Q: The target is pyridoxamine 5'-phosphate oxidase from Alphaproteobacteria.

Target sequence: MDETLRREIVDILNRAKDMTLATIREDGYPQATTVSYASSGLHLYFGCADQSQKARNIAHDDRVSVAIALPYETWEQIRGVSLAGRAQRLTAPAEIDQAVRLMLAKFPQLAQYATQGLEGVALYRIVPEVFSVLDYRKGFGHTEFAEARDGTEPDRVEEADLESFPASDPPSWTGTSLR

Starting minibinder: MRSMSRIVRSALERADEMSPEELEKAVDDLELLFYIIYPDDYDGNDPDKKEVAALLAELLEVLERRIRR

The two are predicted to dock like this:
Amino acid sequence: MDETLRREIVDILNRAKDMTLATIREDGYPQATTVSYASSGLHLYFGCADQSQKARNIAHDDRVSVAIALPYETWEQIRGVSLAGRAQRLTAPAEIDQAVRLMLAKFPQLAQYATQGLEGVALYRIVPEVFSVLDYRKGFGHTEFAEARDGTEPDRVEEADLESFPASDPPSWTGTSLR
Amino acid sequence: MRSMSRIVRSALERADEMSPEELEKAVDDLELLFYIIYPDDYDGNDPDKKEVAALLAELLEVLERRIRR
């Protein structure tokens, strides 16, 4: 992945608080939910109730997709990332501690509750395999594709083909339920 | 009992020992925690979510009565 593109992806991941997370149900239907997350590099971290539908979906099939859209006022400001990858349930104490630290850095209001235990909470790391980066600051419909693995140059899709159609990514719902 | 249920029950039991400002902060923080742990799930069938939501609604009513007095 090109280093400039990697930094652009990391910047988007750091700015948003919520992601749209798509998981696969046992019946094969997709399920999309809004999930708060933290990130470190290109990895995403989130928690949810361990008996939730998304926890059951990931246990059934660990393939996930994520869409993140930054807030914008004009179409020229549209930025976002879409990815496909795998969600891993964290069980090792060191990995759980890392995920908790990342979540607390992003949501510091929760610090006093982290010491009271997380029984009934499942923690996950999302390991991306591919990214699609939308950035209308570089032109209408501008999109770049990249594999998440180091040493692979990102494949560029011709901007004219991508610029023929408006972006359909929705605005982020960051903070809408936190009143 | 699960951690989120225990946390909210503890806040309910100690609500009278909290100032209105402390109680309001606890409610705000627990609403955030609830949003993070139990994000919207259109299936709506998580019994733990329903229990925690009911407890949190109780805590909100205690706060509302305190600030009205």

A: Every structure and every effect on binding described here is computed rather than measured.

Q: What does valine in place of the binder's Leu30 do?

A: Leu30 rests against target Tyr113. The replacement is predicted to be very harmful, and no reliable bound structure emerges. The shorter, beta-branched valine may fail to reach the ring.

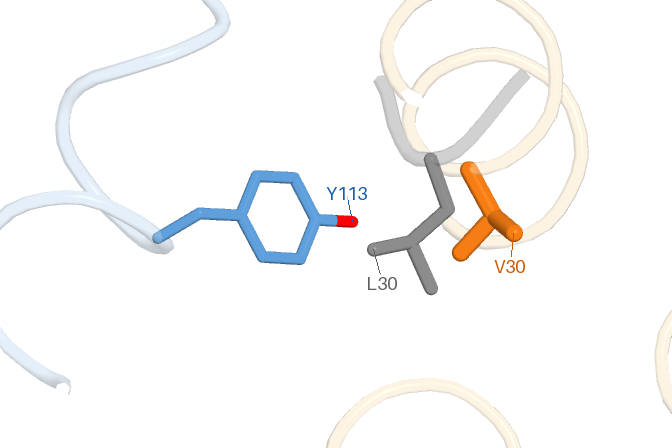
Valine in place of Leu30 near target Tyr113, with the old side chain gray, the new one orange and target residues blue. Only one of the repeated predictions is pictured each time, with dashes for its possible hydrogen bonds; some don't hold up in repeat predictions, and the text doesn't count them.

Q: And phenylalanine in place of Tyr38, with methionine in place of Tyr42?

A: These tyrosines touch target Ala49 and Gln31, respectively. The mutant is predicted to be neutral and is not kept. Both contacts survive, suggesting that neither hydroxyl is essential.

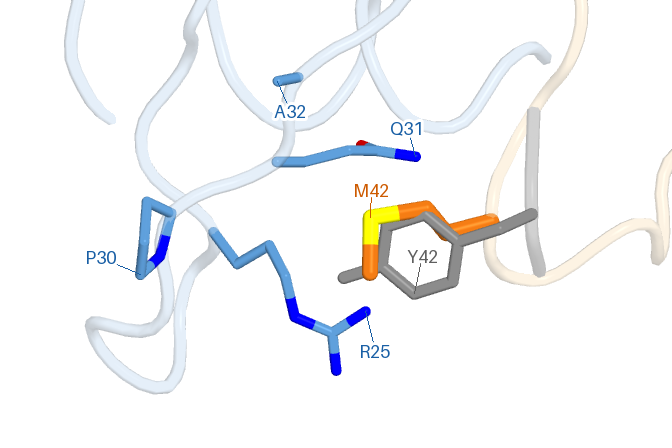
Methionine in place of Tyr42, with target Arg25, Pro30, Gln31 and Ala32.

Q: What about asparagine in place of Asp41?

A: This loop aspartate hydrogen-bonds to the backbone of target Gln53. Computed binding goes down sharply, leaving the binder's placement uncertain. A neutral amide may be a poorer partner for that backbone than a carboxylate.

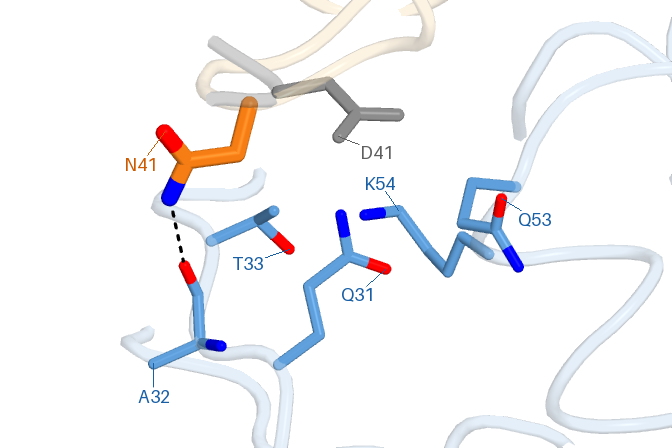
Asparagine in place of Asp41, near target Gln31, Gln53 and Lys54.

Q: How does asparagine in place of Ser3 fare?

A: Ser3, in the opening loop, hydrogen-bonds to the target backbone at Gly117 and Glu119. The replacement is computed to be unfavorable. Asparagine holds only Gly117, while binder Arg2 loses its salt bridge to target Asp50, and binder Arg6 and Asp41 lose hydrogen bonds. The larger side chain may shift the loop.

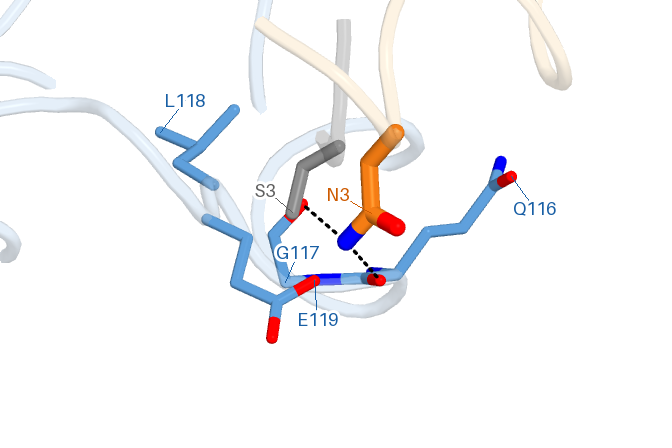
Asparagine in place of Ser3, beside target Gln116 through Glu119.

Q: And aspartate in place of Tyr38?

A: Tyr38, in the second helix, leans on target Ala49. This mutant is expected to reduce affinity greatly and has no dependable pose. Since phenylalanine is tolerated, the site probably suits a ring better than a short, charged group.

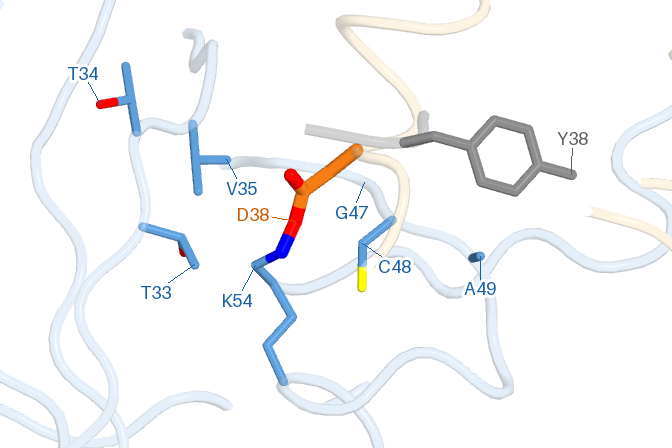
Aspartate in place of Tyr38, with target Thr34, Ala49 and Lys54.

Q: What comes of isoleucine in place of Asp43?

A: This loop aspartate forms a salt bridge with target Arg25. Computed binding goes down. Isoleucine finds no lasting partner, perhaps because a hydrophobic group is ill suited to these polar surroundings.

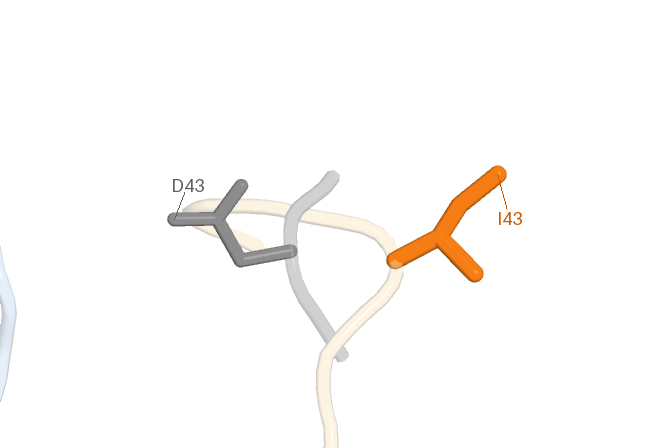
Isoleucine in place of Asp43, with the old binder laid onto the new pose.

Q: What about arginine in place of Leu30 and glycine in place of Leu33?

A: Both leucines touch target Tyr113, and Leu33 also meets target Leu110. The pair is predicted to be strongly deleterious, with no trustworthy complex. Lost hydrophobic packing or a loosened helix could be responsible, but the two effects cannot be separated.

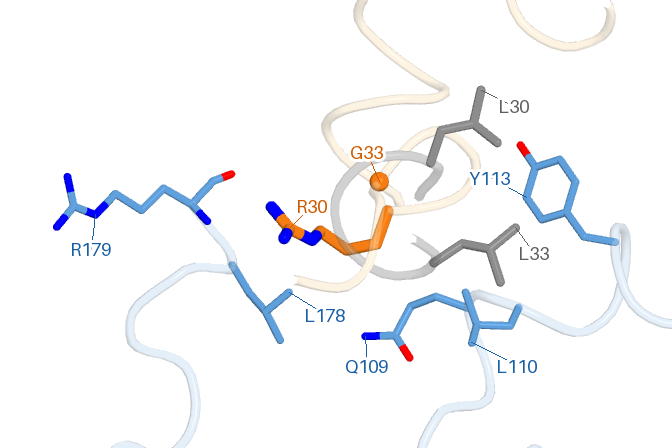
Arginine in place of Leu30 and glycine in place of Leu33, laid onto the earlier pose near target Leu110 and Tyr113.

Q: And tryptophan in place of Asp40?

A: Asp40, in a loop, only grazes target Thr33 and Lys54. The replacement is predicted to be harmful. The bound arrangement is uncertain, so crowding by the bulky ring is only a guess.

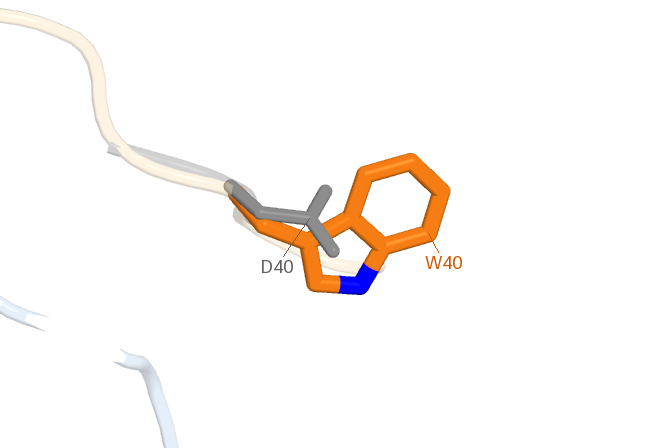
Tryptophan in place of the binder's Asp40.

Q: How about glutamate in place of Arg6, with valine in place of Ala26?

A: Arg6, in the first helix, hydrogen-bonds to the backbone of target Gln116, while Ala26, in the second, brushes target Tyr113. Computed binding goes up, and this mutant becomes the baseline. Val26 still only brushes the ring, and Glu6 sits near the like-charged target Glu119. Binder Met1 gains packing on target Gly117 through Glu119, but binder Arg2 loses its salt bridge and Ser3 some hydrogen bonding. These contacts do not clearly explain the gain, and neither replacement can be credited alone.

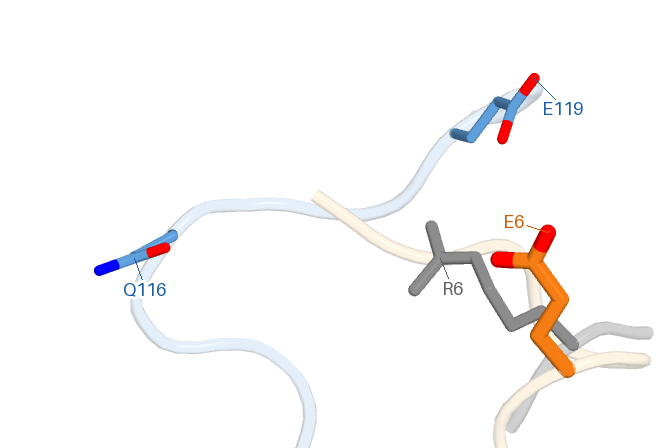
Glutamate in place of Arg6, with target Gln116 and Glu119.

Q: On that baseline, what does tyrosine in place of Ile36 do?

A: Ile36, in the second helix, nestles against target Phe107 and Leu110. The replacement is computed to be highly unfavorable. Tyrosine meets target Ser36 and Met103 instead, and binder Asp29 picks up target Tyr113. The ring may be too large for the hydrophobic spot that isoleucine fills.

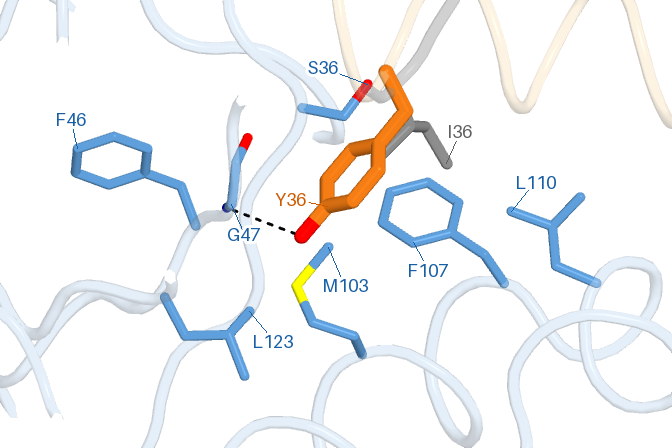
Tyrosine in place of Ile36, among target Ser36, Met103, Phe107 and Leu110.

Q: And glutamate in place of Asp29, with valine in place of Leu32?

A: Both helix residues touch target Gln109, and Leu32 also reaches target Leu110. This mutant is expected to reduce affinity. Glu29 adds a hydrogen bond to target Tyr113, but Val32 loses Leu110, and binder Ile37 loses target Leu118. The missing packing may outweigh the new bond.

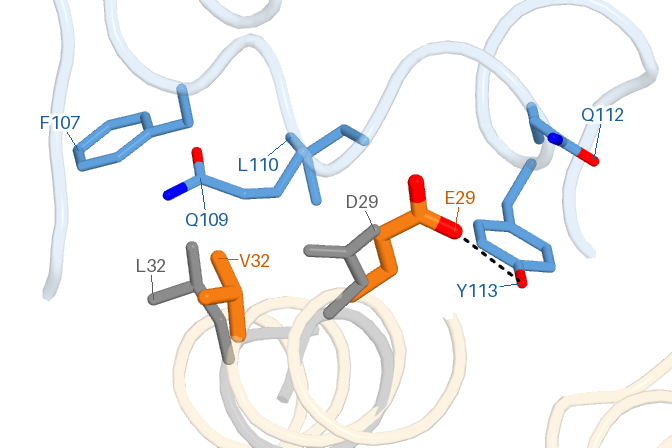
Glutamate in place of Asp29 and valine in place of Leu32, near target Gln109, Leu110 and Tyr113.

Q: What about asparagine in place of Asp43?

A: In this baseline, Asp43 forms its salt bridge with target Arg56. The replacement is predicted to be harmless, though it is not carried forward. Asparagine only skims target Gln53 and Arg56. Taken with the isoleucine result, this suggests that polarity matters more here than charge.

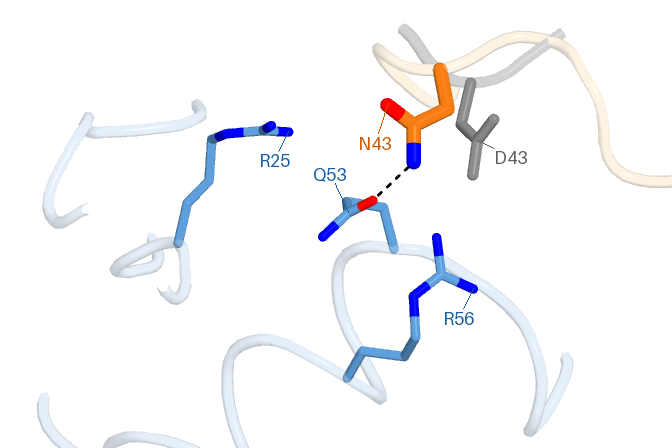
Asparagine in place of Asp43, with target Arg25, Gln53 and Arg56.

Q: And that same replacement together with glutamate in place of Leu33?

A: Asp43 pairs with target Arg56, and Leu33 lies against target Leu110, Tyr113 and Leu118. Computed binding goes down steeply, with no settled pose. Since Asn43 alone is tolerated, the likely cause is glutamate's charge in a hydrophobic patch.

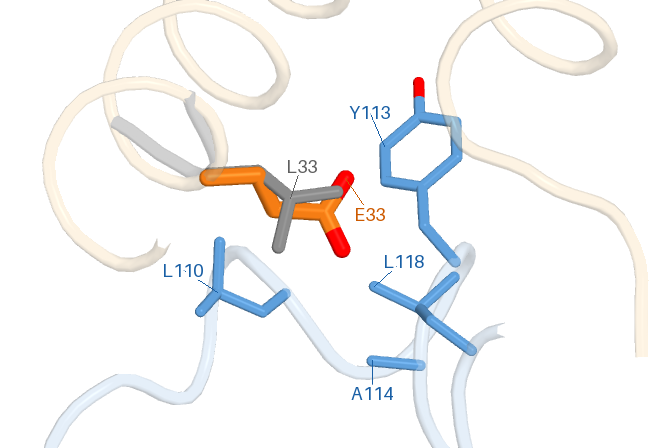
Glutamate in place of Leu33, laid onto the earlier pose near target Leu110, Tyr113 and Leu118.

Q: How do valine in place of Ile37 and methionine in place of Asp40 fare?

A: Ile37 touches target Ala49, Leu118 and Val121 and shares a backbone hydrogen bond with Ala49, while Asp40 grazes target Thr33 and Lys54. The pair is predicted to be deleterious. Valine keeps all but Leu118, and methionine only brushes Thr33. Either reduced packing or the lost carboxylate could matter.

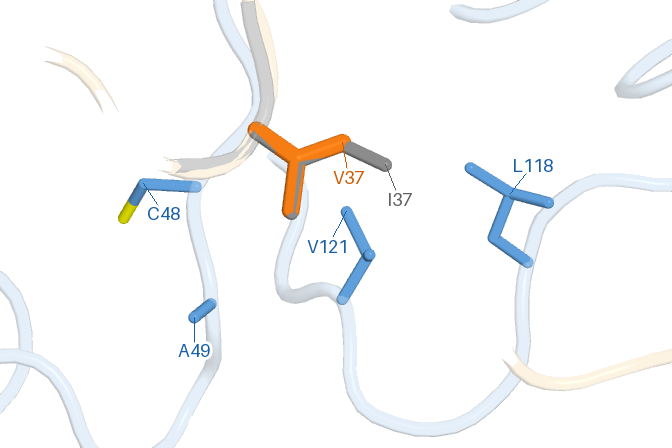
Valine in place of Ile37, with target Ala49, Leu118 and Val121.

Q: What about glycine in place of Pro39?

A: Pro39 ends the second helix, in faint contact with target Thr34 and Lys54. The replacement is predicted to be beneficial and joins the baseline. Glycine has no steady contact itself, but binder Asp40 now packs against Thr34, hydrogen-bonds to its backbone, and bonds to Lys54 through its own backbone. Binder Ile37 loses target Leu118. Glycine's flexibility may let the adjoining loop settle closer.

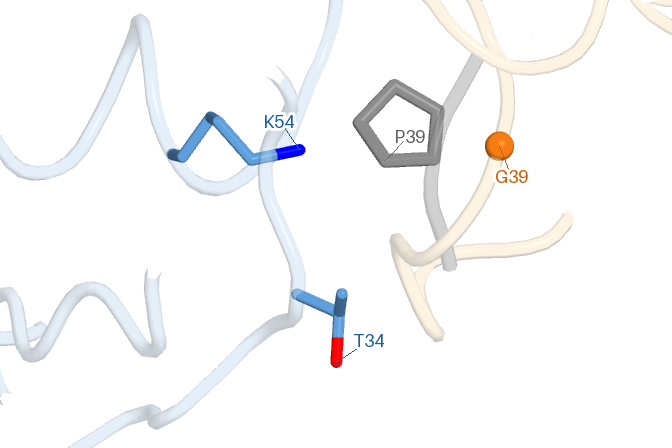
Glycine in place of Pro39, near target Thr34 and Lys54.

Q: And leucine in place of Met4, with arginine in place of Tyr42?

A: Met4, in the first helix, has no stable target contact, and Tyr42 rests on target Gln31. The mutant is computed to be unfavorable. Leu4 also finds no partner, and Arg42 scarcely reaches Gln31. Binder Ile36 loses target Ser36, and binder Asp40 its bond to target Lys54. Arginine may unsettle the loop, though its effect is not isolated.

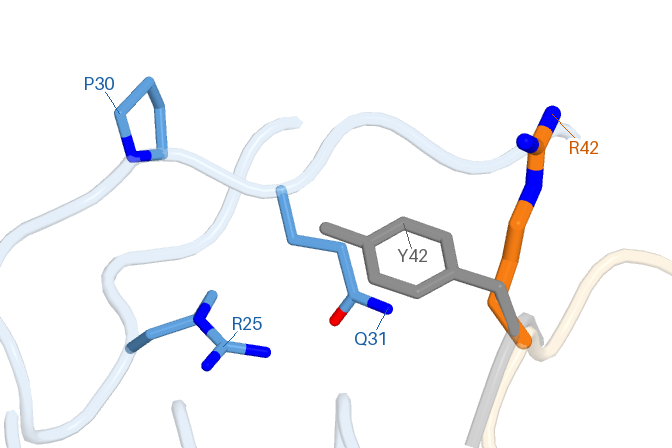
Arginine in place of Tyr42, with target Arg25, Pro30 and Gln31.

Q: Which design comes out best?

A: The one with glutamate in place of Arg6, valine in place of Ala26 and glycine in place of Pro39. Its predicted binding is far better than the starting design's, and its interface is modelled with confidence.

Final sequence: MRSMSEIVRSALERADEMSPEELEKVVDDLELLFYIIYGDDYDGNDPDKKEVAALLAELLEVLERRIRR

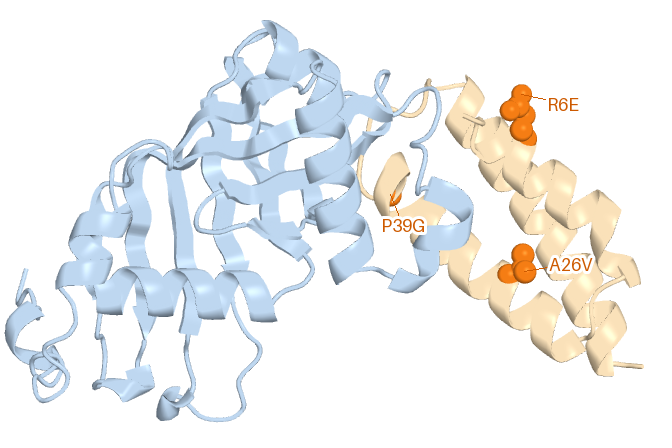
The final complex, with the target pale blue, the binder pale orange and the changed side chains as orange spheres.

Q: What does this target want from a binder?

A: The predictions favor a hydrophobic face on the binder's second helix, with leucines at 30, 32 and 33 and isoleucines at 36 and 37. These cover target Phe107, Leu110, Tyr113, Leu118, Val121 and Ala49. An aromatic ring at binder position 38 also suits Ala49.

Further along the binder, they favor glycine at 39, aspartates at 40 and 41 to bond with the target backbone at Thr34 and Gln53, an uncharged packing residue at 42, and a polar one at 43. At position 3, serine is preferred to asparagine.

They disfavor shortening or charging the hydrophobic face, putting a bulky ring at 36 or 40, and removing the charge at 41.